Side-chain recognition in a minibinder against ribosomal RNA large subunit methyltransferase H

Target sequence: MATKLIIRAGGTMRSGPEREMVDDYMQRASLLARQTGFISIEEQAVDMRSCKSRKDETERLFDGIPNTALCIALDERGKTLTSRQIAKTLAEARDDGQGELYLVIGAADGFDPSSIPSGVRRWALGPQTWPHKLVRVMIAEQTYRALSILAGTPYHRD

Starting binder sequence: NDFFDAMLDILDRLIPLSEKKEAKYAAAGHTGLEDLPEDVRPFTAEQLRKAREILLGIIAADNQ

The two are predicted to dock like this:
């Protein structure tokens, strides 16, 4: 059984150096997907322009995620993991036969914590709050890094 | 920590890309990236260099 890994993010990132870097990491991760047991590594950008509050944004982000999917909110209040712990979690989801794994990134103003559905795990990817575009680059890089660990390629050191 | 190292690597790659984009804009007669809509406006290389300096300071303090 193979898993889809979906990075779902609030807000559109259309062009610029940050977009180029996200695209590069996503392409590198996609090249590793099959050998690491993943069907696909995908990005979904959710348009937030019609939202009126963080509550609306957070609800829209989680709307349409199947209740059978494993869902992780990337939130600074969450558990901080090492790159190897991230890779282990991806491998465990794959090995458990999880069909879809969603990594959800808030819009630029973050999540409304009370609107995150129960049962959604929360990870912090670093000790610092970064601007939204840098977080999106970091998540793409960390996804590639995690798949490199699973594939045994020499990208991750230590 | 792994995220500090990853962000340094990201910034080291991103700064040259930003510099290249800014030079292309300047050669076309623009004064920077301000002509882009706000929702697609990238960070300037100057902003990214300042972010890198701050990160190095955090790493140095963390090693104390």
């Amino acid at each position: 059984m193979a898993t889809k890994l979906i990075i779902r993010a609030g807000g559109t990132m259309r062009s610029g150096p940050e977009r180029e870097m996200v695209d590069d990491y996503m392409q590198r991760a996609s090249l590793l997907a099959r050998q690491t047991g993943f069907i696909s590594i995908e990005e979904q950008a959710v348009d937030m322009r019609s939202c009126k509050s963080r509550k609306d944004e957070t609800e829209r982000l989680f709307d349409g995620i199947p209740n059978t999917a494993l869902c992780i909110a990337l939130d600074e209040r969450g558990k901080t993991l090492t790159s190897r712990q991230i890779a282990k979690t991806l491998a465990e989801a794959r090995d458990d036969g999880q069909g879809e794994l969603y990594l959800v990134i808030g819009a630029a103003d973050g999540f409304d914590p009370s609107s995150i559905p129960s049962g959604v795990r929360r990870w912090a990817l670093g000790p610092q709050t970064w601007p939204h575009k840098l977080v999106r680059v970091m998540i793409a890089e960390q996804t590639y890094r995690a798949l490199s660990i699973l594939a045994g390629t020499p990208y991750h050191r230590d | 920590n792994d995220f500090f190292d990853a962000m340094l690597d990201i910034l080291d790659r991103l700064i040259p890309l930003s510099e290249k984009k800014e030079a292309k804009y300047a050669a076309a007669g623009h004064t920077g990236l301000e002509d882009l809509p706000e929702d697609v406006r990238p960070f300037t290389a100057e902003q990214l260099r300042k972010a890198r300096e701050i990160l190095l300071g955090i790493i140095a303090a963390d090693n104390q």

The target is ribosomal RNA large subunit methyltransferase H from Alphaproteobacteria, and the binder has 64 residues. The binder's first helix lies along a largely nonpolar target surface that includes Pro17, Met21, Leu125, Leu134, Val137 and Met138. A binder loop meets target Arg14, Glu18 and Lys133, and the second helix reaches target Gln128 and Trp130.

All structures and binding effects described here are computed predictions, not measurements. Each step is compared with the baseline, the best design up to that point.

1. With Ile10 to Asn and Pro42 to Gln, the binder is predicted to bind less well than the baseline. Binder Ile10 rests against target Met21, Val137, Met138 and Glu141. Asn gains a hydrogen bond to target Tyr25 but leaves Met138. Binder Gln42 still touches target Pro17, although neighbouring binder Phe43 loses its backbone hydrogen bond to target Glu18. Either an amide in nonpolar surroundings or a loop loosened by losing proline could be responsible. Neither edit is kept.

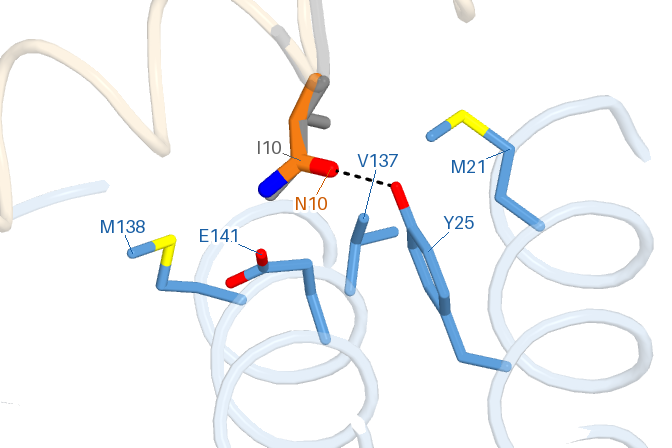
Ile10 to Asn, with the old side chain gray, the new one orange, and target Met21, Tyr25, Val137, Met138 and Glu141 blue. Here and below, any dashes link polar atoms that lie close in one sampled model; the discussion ignores those that don't recur across predictions.

2. Phe3 to Tyr with Phe4 to Asp is classed as neutral for predicted affinity. Binder Tyr3 retains most of the ring's packing, trades target Ile86 for Thr80, and hydrogen bonds to the backbone of target Leu81. Binder Asp4 gives up target Pro127 and only grazes Gln128 and Trp130. The edits may each matter little, or they may cancel. The baseline stands.

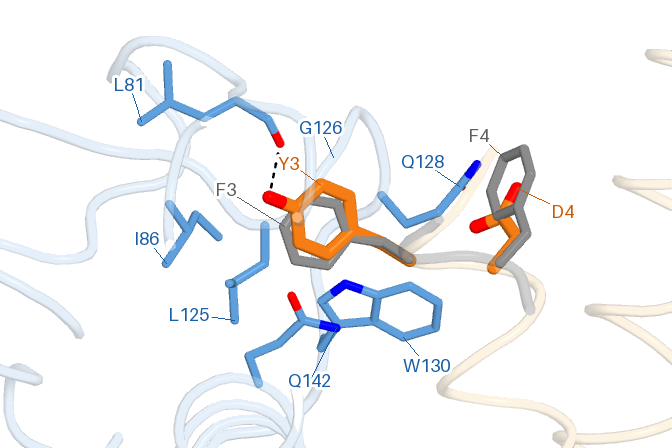
Phe3 to Tyr and Phe4 to Asp, near target Leu81, Ile86, Leu125, Gln128 and Trp130.

3. Within the binder, Leu14 to Glu sharply decreases predicted affinity. The leucine sits against target Pro17, Glu18 and Met21, whereas the glutamate cannot be placed reliably. A plausible reading is that a carboxylate sacrifices nonpolar packing and is repelled by target Glu18. The binder keeps Leu14.

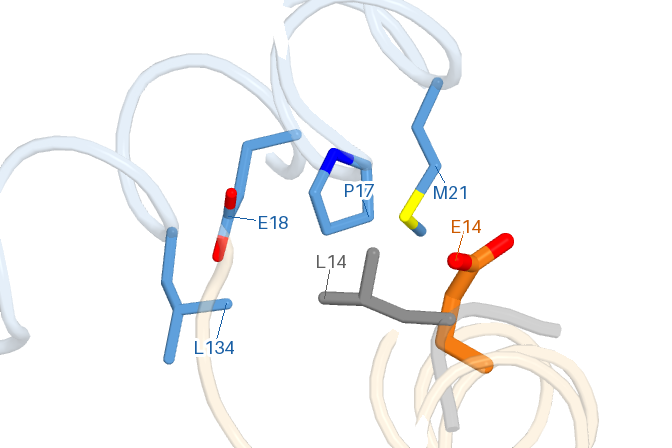
Leu14 to Glu, beside target Pro17, Glu18, Met21 and Leu134.

4. Introducing Ile10 to Val increases predicted affinity. Valine, shorter by one carbon, stays against target Val137 and Glu141 while releasing Met21 and Met138. Contacts also shift at the start of the helix, where binder Asp2 gains target Thr82 and His156 but loses a hydrogen bond to Ser83. A smaller side chain that remains nonpolar may let the helix settle more comfortably. Val10 enters the baseline.

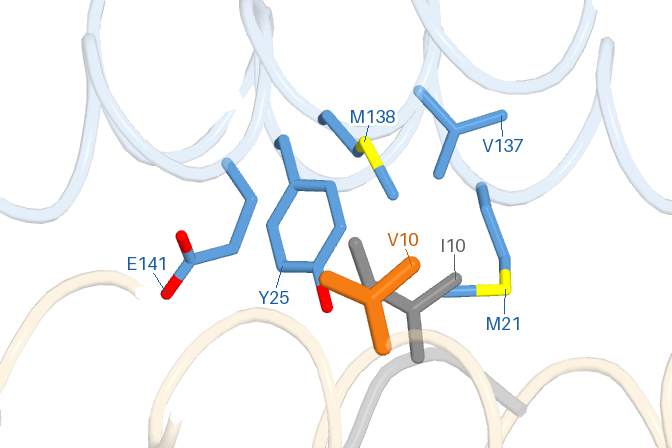
Ile10 to Val, among target Met21, Tyr25, Val137, Met138 and Glu141.

5. Where Phe4 to Tyr is made, predicted affinity is roughly preserved. The ring remains on target Pro127 and loses Gly126, and the added hydroxyl finds no hydrogen-bonding partner on the target. Together with step 2, this suggests a tolerant position. The baseline retains Phe4.

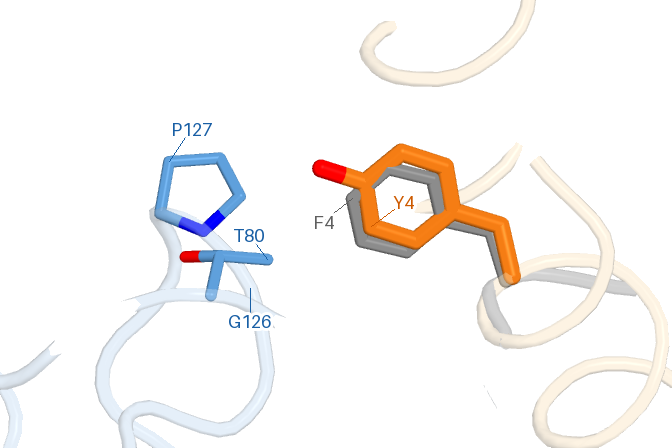
Phe4 to Tyr, near target Thr80, Gly126 and Pro127.

6. The edit under evaluation is Glu38 to Ile, and the result is a far looser predicted binder. The backbone of binder Glu38 hydrogen bonds to target Lys133, while isoleucine makes no lasting target contact. Since the lost bond belongs to the main chain, the effect is probably indirect: a branched, nonpolar residue may favor a different loop shape. Glu38 stays.

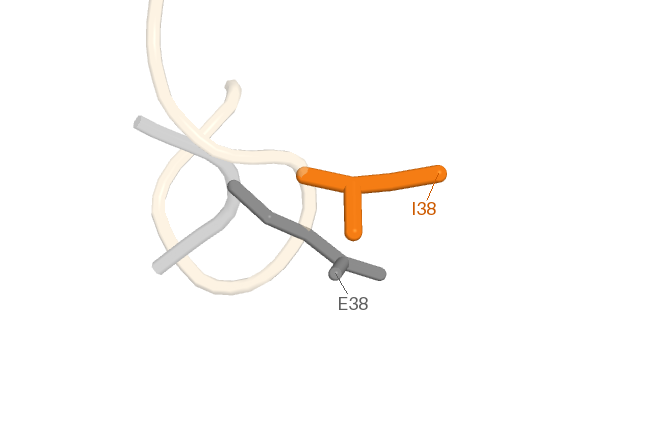
Glu38 to Ile, with the old binder laid onto the new pose and no target residue near enough to draw.

7. If Leu11 to Gly goes ahead, the baseline is expected to be the better binder. Binder Leu11 leans on target Leu134, and glycine has no side chain to replace that contact. Binder Asp2 also loses its hold on target Thr82 and Ser83, though new contacts appear elsewhere. Lost packing and a more flexible helix may both contribute. The edit is set aside.

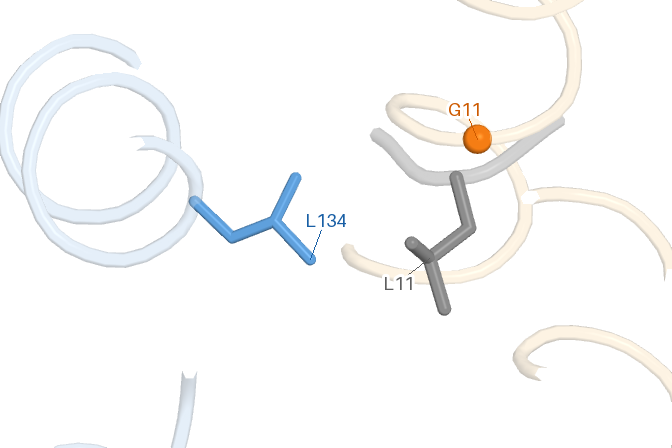
Leu11 to Gly, opposite target Leu134.

8. Ala6 to Gly is classed as enhancing predicted affinity. The alanine methyl presses against target Arg145, whereas glycine only brushes Glu141, Gln142 and Arg145. Hydrogen bonds appear from binder Asp2 to target His156 and from the backbone of binder Phe3 to target Gln142. Glycine usually costs helix stability, but here removing the methyl may allow a closer approach that repays the cost. Gly6 joins Val10 in the baseline.

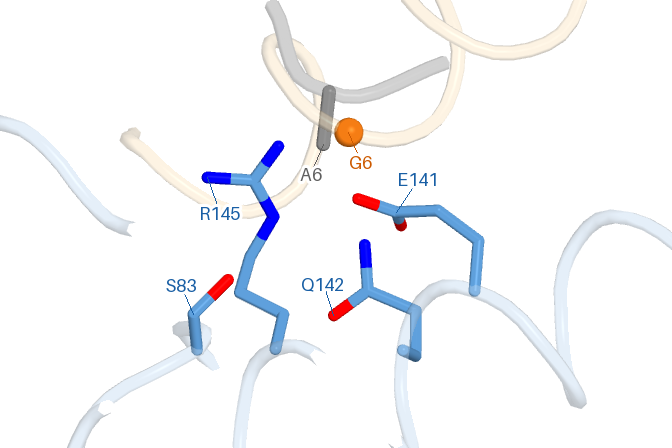
Ala6 to Gly, facing target Ser83, Glu141, Gln142 and Arg145.

9. Within the binder, Leu17 to Tyr decreases computed affinity. Both side chains lie on target Pro17 and Met21, so the local contacts do not explain the difference. In the binder loop, however, Glu38 loses its hydrogen bond to target Lys133, and Asp39 and Val40 lose a backbone bond and packing, respectively, with target Arg14. The larger ring may disturb the seating of that loop. Leu17 is retained.

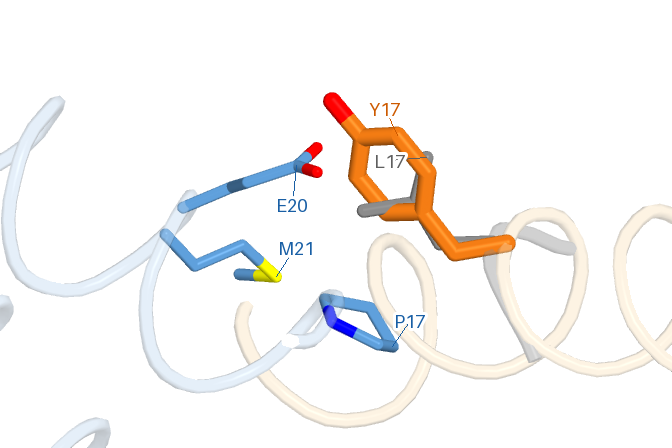
Leu17 to Tyr, beside target Pro17, Glu20 and Met21.

10. Introducing Asp39 to Glu leaves predicted affinity about the same. Binder Asp39 engages target Arg14 through packing, a salt bridge and a hydrogen bond between backbones. The longer glutamate keeps the charge but scarcely meets that arginine. The contacts do not explain why this costs so little, although exposed salt bridges often contribute modestly. The baseline is unchanged.

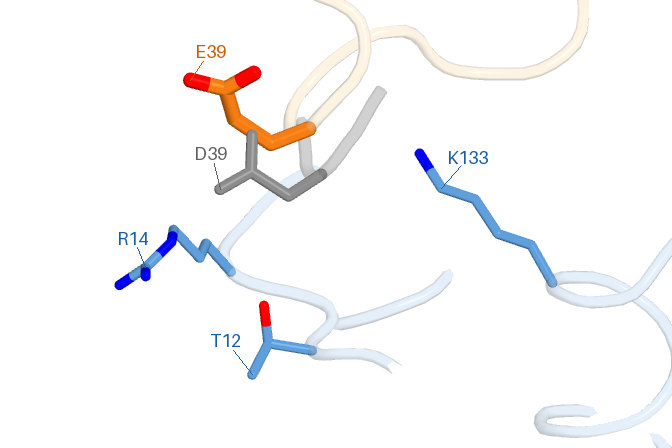
Asp39 to Glu, near target Thr12, Arg14 and Lys133.

11. Where Leu14 to Val and Val40 to Ala are made together, modelled affinity falls steeply. Binder Val14 reaches target Pro17 and Met21 but no longer Glu18. Binder Ala40 leaves target Arg14 and only skims Ser15 and Lys133. The hydrogen bonds gained in step 8 also disappear. Both edits remove nonpolar bulk, and their shares of the loss cannot be separated. Neither is carried forward.

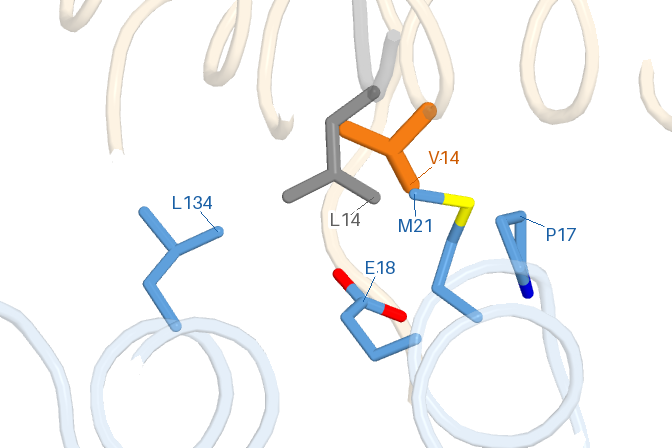
Leu14 to Val, with target Pro17, Glu18, Met21 and Leu134.

12. This step evaluates Arg41 to Lys, which gives a looser predicted binder than the baseline. Either residue carries a positive charge and hydrogen bonds through its backbone to target Lys133. The only contact lost is distant, between binder Asn1 and target Thr82, so the interface offers no clear explanation. Arg41 stays.

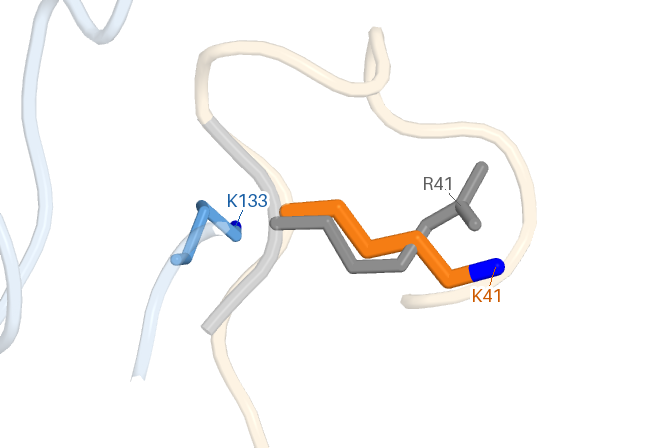
Arg41 to Lys, next to target Lys133.

13. If Gly6 to Lys and Asp9 to Gln go ahead, the baseline is predicted to be much the better binder. Binder Lys6 contacts target Met138 and Arg145, bringing positive charges together. Binder Gln9 escapes the aspartate's repulsion from target Glu141, but replaces a salt bridge to target Arg145 with a hydrogen bond. Binder Asp2 also leaves target His156. Crowding at position 6 would agree with step 8, though either edit may contribute. Both are dropped.

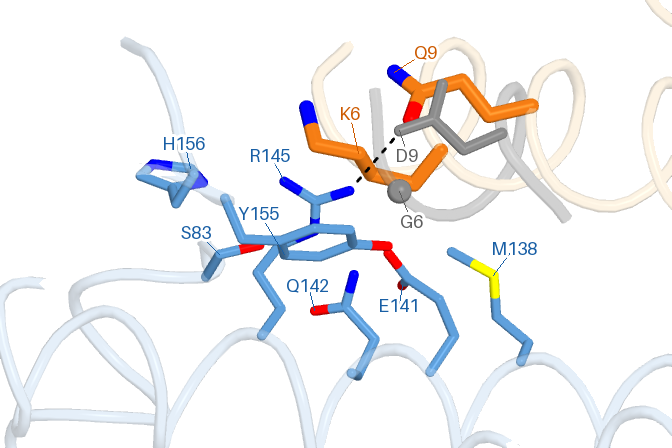
Gly6 to Lys and Asp9 to Gln, near target Met138, Glu141, Gln142, Arg145 and His156.

14. Arg13 to Tyr is classed as strongly reducing predicted affinity. Binder Arg13 lies across target Met21 and Tyr25, hydrogen bonds to Tyr25 and forms a salt bridge with target Asp24. The tyrosine keeps only the Met21 contact. Arginine's long stem and charged tip appear to suit this mixed surface, despite the nearby positive charge of target Arg28. The binder keeps Arg13.

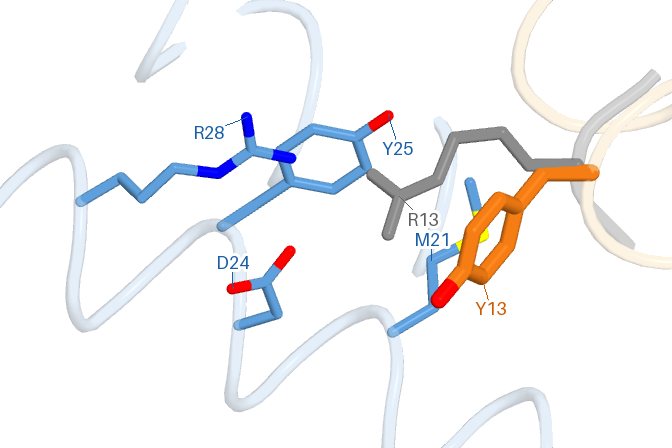
Arg13 to Tyr, facing target Met21, Asp24, Tyr25 and Arg28.

15. Within the binder, Phe3 to Leu together with Phe43 to Met increases predicted affinity. Binder Leu3 keeps target Leu125 and Gln142 while giving up Thr80, Thr82 and Ile86. Binder Met43 keeps target Pro131 and Leu134, along with the backbone hydrogen bond to Glu18. Elsewhere, the backbone of binder Asp2 bonds to target Ser83, and binder Leu11 and Ala51 reach target Met138 and Trp130, respectively. Replacing rigid rings may improve the overall fit, but neither edit can be credited alone. Both enter the baseline.

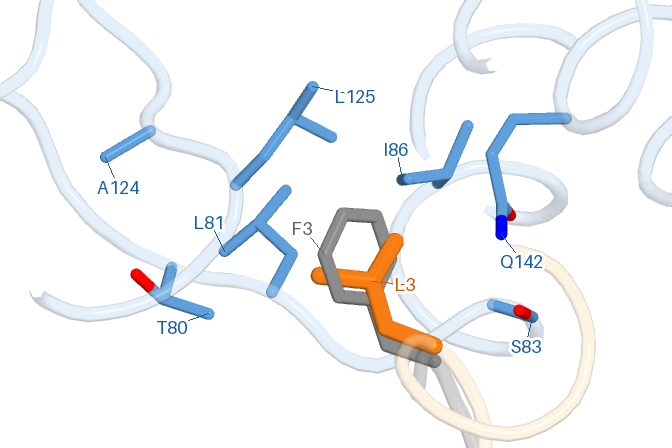
Phe3 to Leu, among target Thr80, Leu81, Ile86, Leu125 and Gln142.

16. Introducing Val10 to Phe and Asp39 to Met greatly decreases predicted affinity. Binder Phe10 adds target Met21 and Leu134 to valine's contacts. Binder Met39 loses the salt bridge to target Arg14, keeps the backbone bond, and also touches target Thr12 and Arg49. Because step 10 tolerates losing that bridge, overfilling at position 10 is the likelier cause, although the edits are not tested separately. Neither is kept.

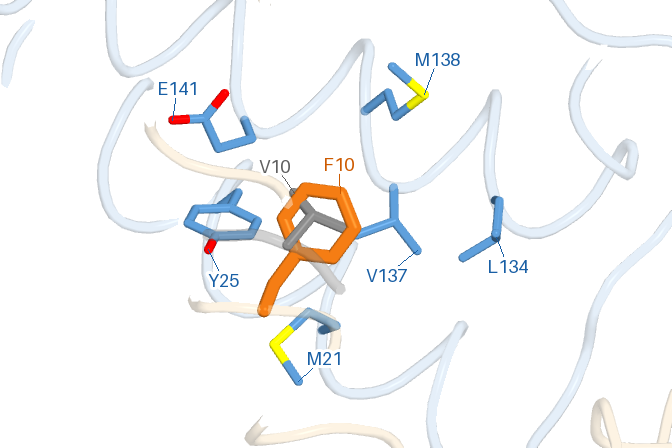
Val10 to Phe, among target Met21, Tyr25, Leu134, Val137, Met138 and Glu141.

The best design overall is that of step 15, which carries Phe3 to Leu, Ala6 to Gly, Ile10 to Val and Phe43 to Met. It is predicted to bind far better than the starting design, and its interface is modelled with confidence.

Final binder sequence: NDLFDGMLDVLDRLIPLSEKKEAKYAAAGHTGLEDLPEDVRPMTAEQLRKAREILLGIIAADNQ

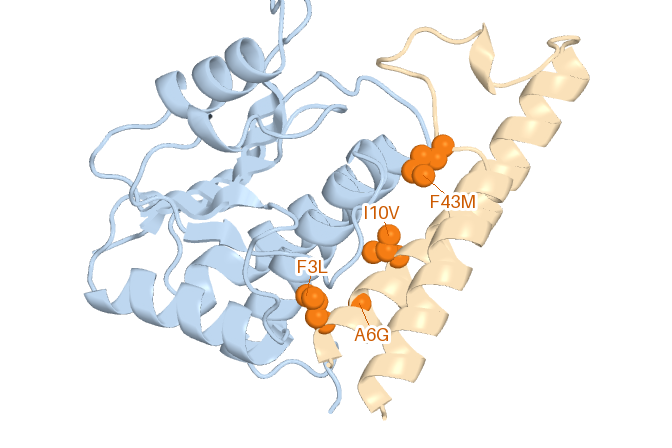
The whole final complex, with the target pale blue, the binder pale orange, and side chains that differ from the start as orange spheres.

Against this target, the predictions favor a first helix with a nonpolar face of moderate bulk. In the best design, binder Leu14 and Leu17 cover target Pro17 and Met21, while binder Leu3, Met7 and Leu11 span target Leu125, Trp130, Leu134 and Met138. Small residues are favored opposite target residues 137 to 145: glycine at binder position 6 and valine at position 10. Binder Arg13 supplies the favored match to target Asp24 and Tyr25, and binder Asp9 pairs with target Arg145.

In the binder loop, the predictions favor Glu38 and Arg41, even though both meet target Lys133 through the backbone. Met43 is favored in combination with Leu3. Binder positions 4 and 39 appear more permissive, at least toward similar residues. The second helix covers target Trp130 with nonpolar side chains, though no step tests them.

The predictions disfavor a negative charge at binder position 14, tyrosine at 13 or 17, glycine at 11, isoleucine at 38 and lysine at 41. With less certainty, since the evidence comes from paired edits, they also disfavor lysine at 6, a polar or aromatic residue at 10, and a shorter side chain at 14. Overall, they favor side chains sized to let helix and loop sit on the target together over those that merely touch more of it.